The target was a YopX family protein from Enterococcaceae, and the sequence used may be just one domain of it. Its site combined loops and strand residues with a stretch near the C-terminus, offering aromatic side chains, accessible backbone groups and a few charges.

Target sequence: MTINADFRVIDLFNGKVIESNETPEITGTLYDVIRQFQGQTYMLSQNTGFIDFNGNKIYEHDYIFFYDLKSNELGETIYTKIGEGRVKLGVWGTCVETLNKETQQIDTYYLSNQKTDFEKIGDYFYRNEL

The starting binder was a nanobody (VHH): QVQLVESGGGLVQAGGSLRLSCAASGFTSNLYIAYWYRQAPGKEREWVAAIFPNPENTRYADSVKGRFTISRDNAKNTVYLQMNSLKPEDTAVYYCNVLDISNPYSEKEYWGQGTQVTVSA

All structures and changes in binding described here came from a structure prediction model, and none was measured. Numbering runs sequentially along each chain rather than by an antibody scheme.

At the start, the binder's CDR2 lay along target Phe13, Asn14 and Gly15. Binder Tyr35, Tyr37, Trp47, Asn97 and Glu109 surrounded target Arg127, while CDR3 also reached target Leu12, Met43, Arg86, Tyr124 and Phe125. Each trial made swaps in the reference, meaning the best binder design up to that point.

## Trial 1: Tyr35Leu and Phe52Arg

Combining Tyr35Leu in CDR1 with Phe52Arg in CDR2 gave a far poorer predicted binder. In the reference, binder Tyr35 hydrogen-bonded to the backbone of target Phe125 and leaned on Arg127, while binder Phe52 covered target Asn14, Gly15 and Tyr126. The variant could not be placed reliably, so its contacts were unknown. Leucine lacks tyrosine's hydroxyl, and arginine replaces a flat ring with a flexible, charged chain, so either could have been responsible.

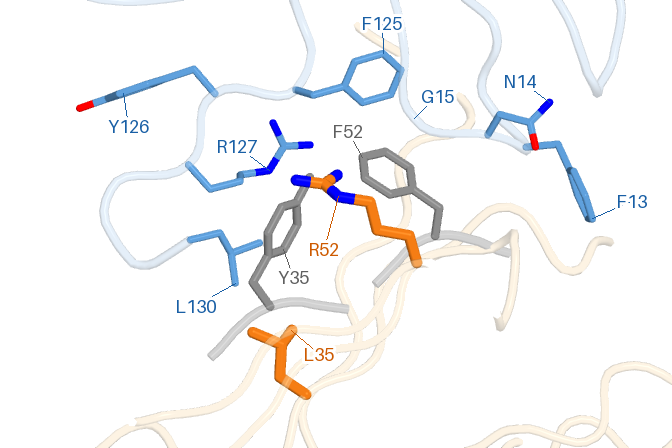
Phe52Arg and Tyr35Leu, with old side chains in gray, new ones in orange, and target residues including Asn14, Gly15, Phe125, Tyr126 and Arg127 in blue. These views use one predicted model apiece and draw its polar contacts as dashes; the text counts only contacts that most of the models share.

## Trial 2: Asn30Gly

Asn30Gly in CDR1 left predicted binding about the same. Neither residue made a lasting contact with the target, which probably explains why the side chain was dispensable. Binder Asn57 lost its hydrogen bond to the backbone of target Asn14 at no evident cost. The starting design remained the reference.

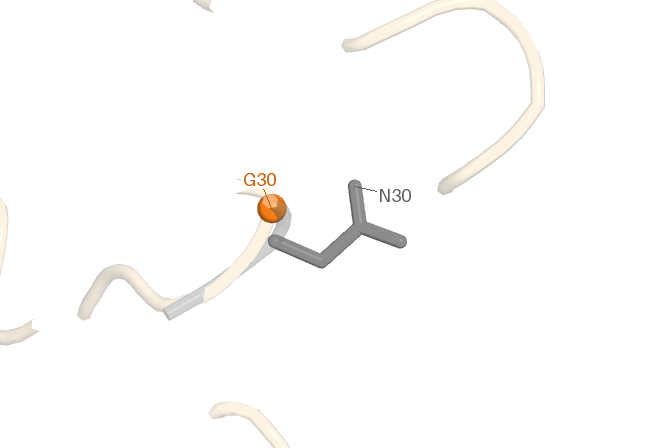
Asn30Gly, with no target residue near enough to be drawn.

## Trial 3: Asn103Arg

With Asn103Arg in CDR3, the nanobody became a better predicted binder, and the swap was carried forward. Position 103 had no consistent partner on the target before or after. The changes were nearby: binder Glu107 gave up its hydrogen bond and packing with target Tyr124 and settled against Met43 and Phe125, while binder Pro104 left target Leu12. The arginine may have altered how the loop sat, but the contacts did not clearly explain the gain.

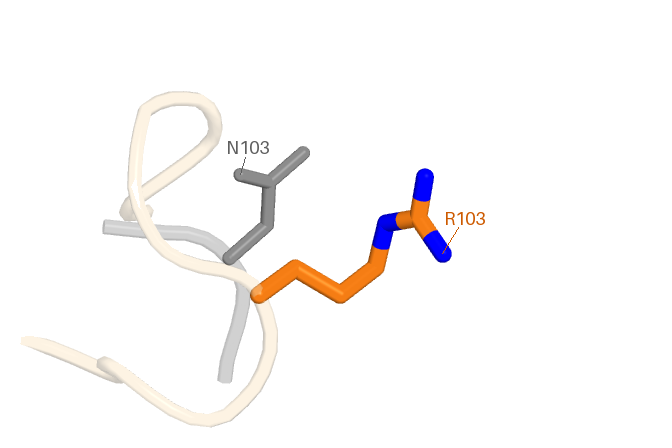
Asn103Arg, with no target residue within drawing range.

## Trial 4: Tyr35Trp and Ser102Asn

Tyr35Trp in CDR1 and Ser102Asn in CDR3 together made neither a better nor a poorer predicted binder, and were not kept. Tryptophan still rested on target Arg127 but lacked the hydrogen bond to the Phe125 backbone. Binder position 102 had no steady contact in either form. Among other shifts, binder Phe52 moved from target Tyr126 to Phe125, which binder Ile33 no longer touched. The tyrosine's hydrogen bond therefore appeared replaceable.

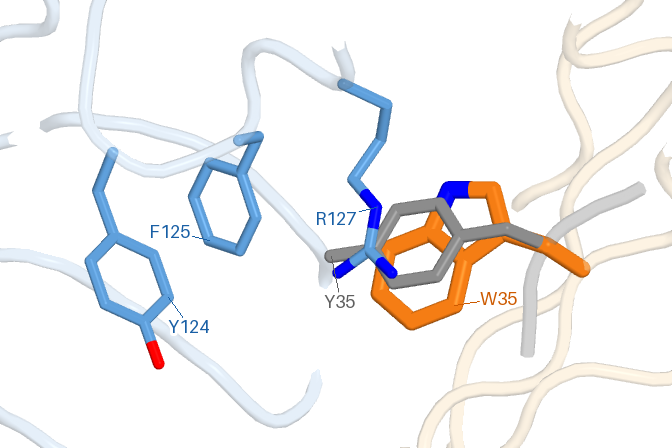
Tyr35Trp beside target Tyr124, Phe125 and Arg127.

## Trial 5: Tyr35Lys and Pro53Arg

A much poorer predicted binder came from Tyr35Lys in CDR1 plus Pro53Arg in CDR2. Binder Tyr35 had engaged target Phe125 and Arg127, and binder Pro53 had sat against target Phe13. No dependable pose emerged for the variant. Lysine might have been repelled by the target's arginine, and the new arginine might have disturbed a compact nonpolar contact, but the trial could not separate these effects.

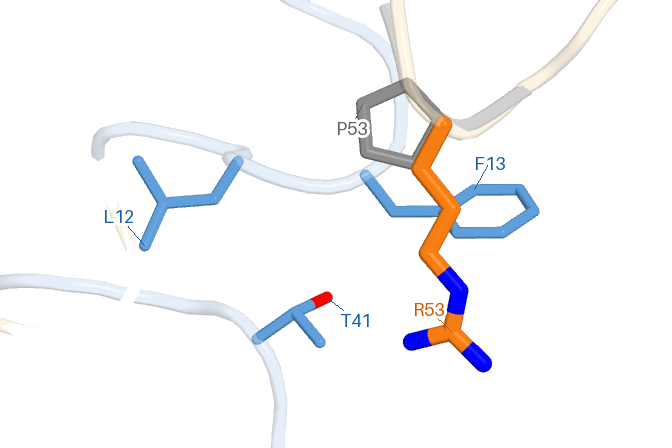
Pro53Arg with target Leu12, Phe13 and Thr41.

## Trial 6: Asn57Ser

The CDR2 swap Asn57Ser produced a comparable predicted binder, so the reference stood. Like asparagine, serine touched target Asn14 and hydrogen-bonded to its backbone, suggesting that a smaller polar residue could do the same job. Contacts from binder Ile101 to target Thr41 and from binder Glu107 to target Met43 dropped out with little consequence.

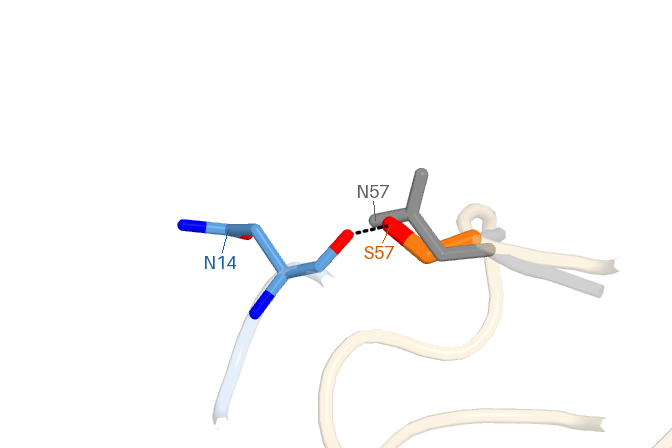
Asn57Ser next to target Asn14.

## Trial 7: Phe52Asp

Phe52Asp alone turned the reference into a far poorer predicted binder. The CDR2 ring had spanned two segments of the target, Asn14 and Gly15 on one side and Tyr126 on the other. With aspartate there, the model found no convincing arrangement of the complex. A short, charged group probably could not fill that space and would be costly to shield from water. This also made Phe52Arg a plausible cause of the loss in trial 1.

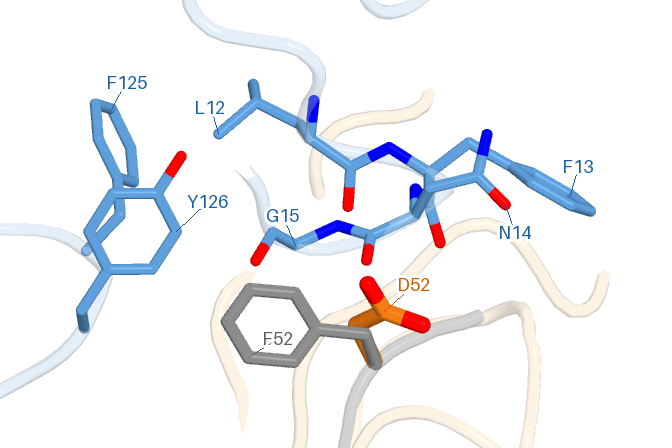
Phe52Asp, laid onto the earlier design's pose, among target residues including Asn14, Gly15, Phe125 and Tyr126.

## Trial 8: Asn54Trp and Pro104His

The variant carrying Asn54Trp in CDR2 and Pro104His in CDR3 was a much poorer predicted binder. Binder Asn54 had nestled against target Phe13 and Asn14, with a backbone-to-backbone hydrogen bond to the former and a hydrogen bond to the latter. Binder Pro104 had rested on target Thr41. The new pose was too uncertain to read. Tryptophan may have been too bulky, or removing proline may have loosened CDR3.

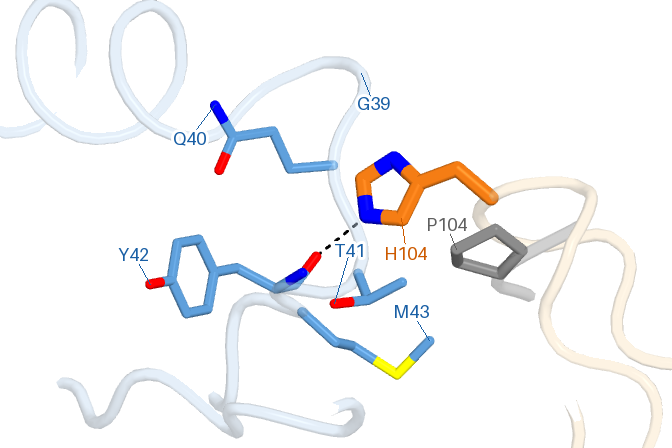
Pro104His near target Gly39, Gln40, Thr41, Tyr42 and Met43.

## Trial 9: Asn54Leu

Asn54Leu made for a poorer predicted binder. Leucine preserved this CDR2 position's backbone hydrogen bond and packing with target Phe13, but lost both the packing and the hydrogen bond with target Asn14. Since leucine is close to asparagine in size, the likely missing ingredient was the polar amide, a natural partner for another asparagine.

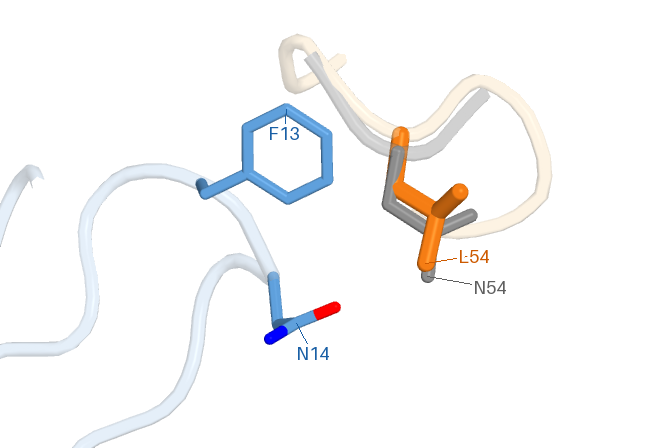
Asn54Leu alongside target Phe13 and Asn14.

## Trial 10: Pro104Tyr and Glu109Trp

Two CDR3 swaps, Pro104Tyr and Glu109Trp, yielded a poorer predicted binder. Where proline had pressed against target Thr41, tyrosine only grazed target Ile34, Gly39, Gln40 and Tyr42. Binder Glu109 had merely brushed target Tyr124 and Arg127 in the reference, and tryptophan instead lay against target Asn128. Meanwhile, binder Tyr35 and Trp47 lost their packing with target Arg127, as did binder Ile33 with target Phe125. The added bulk may have displaced established contacts, though neither swap could be singled out.

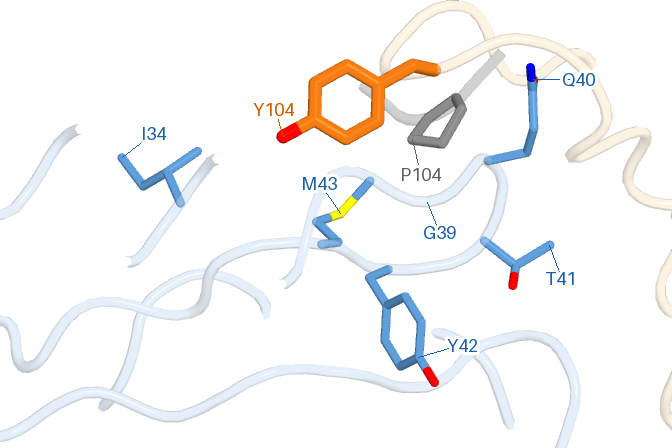
Pro104Tyr with target Ile34 and the stretch from Gly39 to Met43.

## Trial 11: Pro53Ile

After Pro53Ile in CDR2, the design was a far poorer predicted binder. Isoleucine retained proline's contact with target Phe13 and even reached Thr41. Its neighbours suffered, however: binder Leu31 came away from target Phe13, binder Ile33 left target Phe125, and binder Asn54 stopped packing against target Asn14. Proline's compact ring probably shaped the loop so that the surrounding residues could fit.

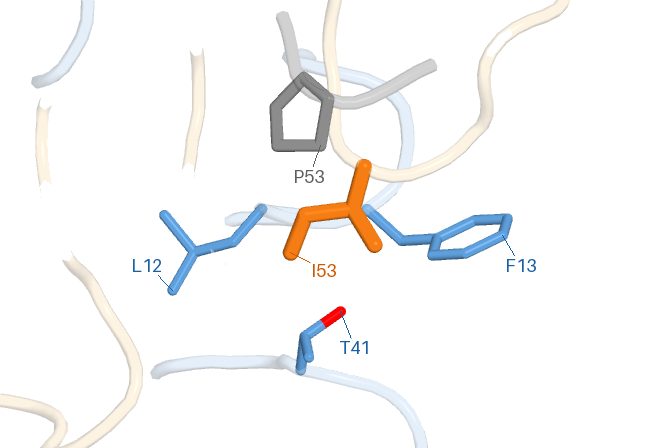
Pro53Ile beside target Leu12, Phe13 and Thr41.

## Trial 12: Pro53Tyr

Pro53Tyr resulted in a poorer predicted binder. Tyrosine stayed against target Phe13 and added a backbone-to-backbone hydrogen bond with it, but binder Leu31 again lost its contact with that residue. The milder disruption may explain why tyrosine cost less than isoleucine. Both swaps showed that a residue can gain a contact while the interface as a whole deteriorates.

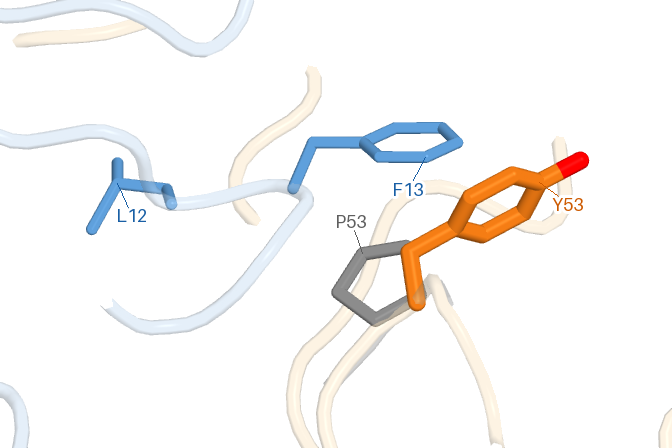
Pro53Tyr with target Leu12 and Phe13.

## Trial 13: Ile101Arg and Glu107Pro

Pairing Ile101Arg with Glu107Pro in CDR3 left a much poorer predicted binder. Binder Ile101 had lain against target Leu12 and Thr41, while binder Glu107 had touched target Met43 and Phe125 and formed a salt bridge with target Arg86. The variant had no trustworthy pose. Arginine brought charge to a largely nonpolar contact, and proline removed a charge and restricted the backbone, so both were plausible causes.

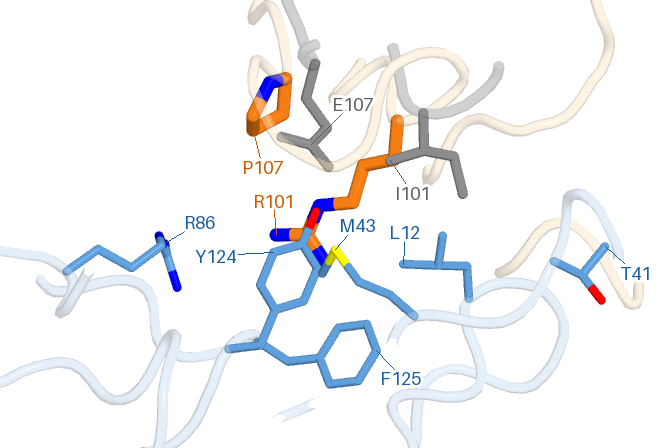
Ile101Arg and Glu107Pro with target Leu12, Thr41, Met43, Arg86, Tyr124 and Phe125.

## Trial 14: Tyr35Asp and Asn57Gln

Tyr35Asp in CDR1 with Asn57Gln in CDR2 gave a better predicted binder, which became the reference. Aspartate replaced tyrosine's hydrogen bond to the target Phe125 backbone and its packing against target Arg127 with a salt bridge to that arginine. Glutamine still touched target Asn14 but no longer bonded to its backbone.

Elsewhere, binder Phe52 shifted from target Tyr126 to Phe125, binder Pro104 regained target Leu12, and binder Glu107 recovered its hydrogen bond to target Tyr124. Binder Ile33 left target Phe125, and binder Tyr37 lost its hydrogen bond to target Arg127. The new charge pair was an appealing explanation, consistent with the result for lysine in trial 5, but neither swap was tested alone.

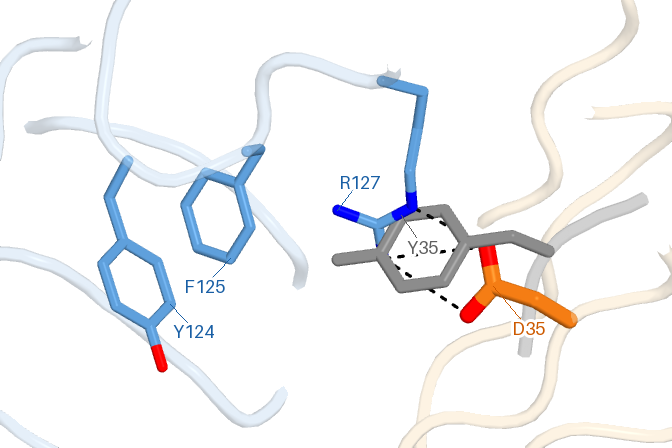
Tyr35Asp next to target Tyr124, Phe125 and Arg127.

## Trial 15: Asn54Tyr and Ile101Leu

With Asn54Tyr in CDR2 and Ile101Leu in CDR3, the result was a far poorer predicted binder. Binder Asn54 had hydrogen-bonded to target Phe13 and Asn14, and binder Ile101 had met target Leu12 and Thr41. The model could not position the variant with confidence. Tyrosine was the likelier cause, since every design that replaced Asn54 fared worse, although leucine's different branching could also have mattered.

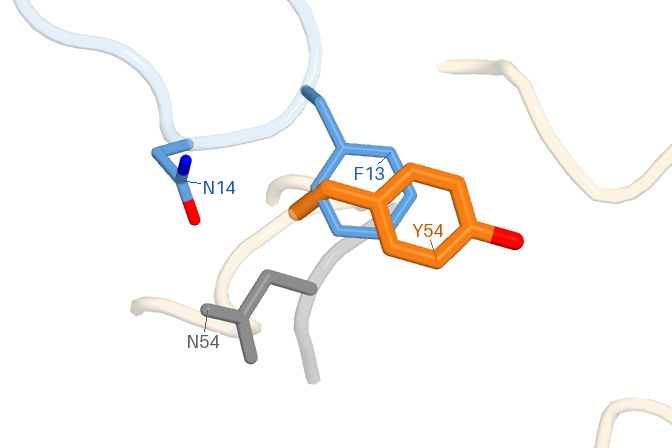
Asn54Tyr, laid onto the earlier design's pose, beside target Phe13 and Asn14.

## What the predictions favored

The best design came from trial 14 and carried Tyr35Asp, Asn57Gln and Asn103Arg. It was a far better predicted binder than the start, with an interface modelled at moderate confidence.

Final sequence: QVQLVESGGGLVQAGGSLRLSCAASGFTSNLYIADWYRQAPGKEREWVAAIFPNPEQTRYADSVKGRFTISRDNAKNTVYLQMNSLKPEDTAVYYCNVLDISRPYSEKEYWGQGTQVTVSA

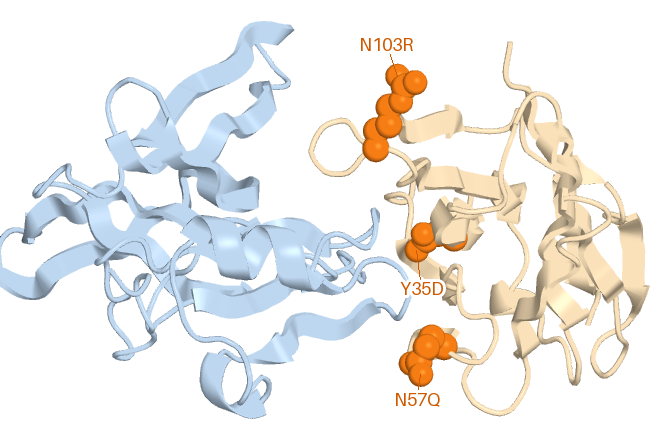
The whole final complex, with the target in pale blue, the binder in pale orange and side chains that differ from the start as orange spheres.

The clearest preferences lay in CDR2, against target Phe13 to Gly15. There the predictions favored an aromatic ring at binder position 52, proline at 53 and a small polar amide at 54. Position 57 accepted asparagine, serine or glutamine. Opposite target Arg127, binder position 35 accommodated tyrosine or tryptophan, and the best design placed an acid there.

In CDR3, the favored design kept nonpolar Ile101 and Pro104 against target Leu12 and Thr41, binder Tyr105 on target Met43, and binder Glu107 bonded to target Tyr124. Arginine at binder position 103 helped without a steady contact of its own.

The predictions argued against charge at binder position 52 and against the larger or less polar replacements tried at 53 and 54. Paired swaps gave weaker warnings against positive charge at 35 or 101, bulky rings at 104 or 109, and proline at 107.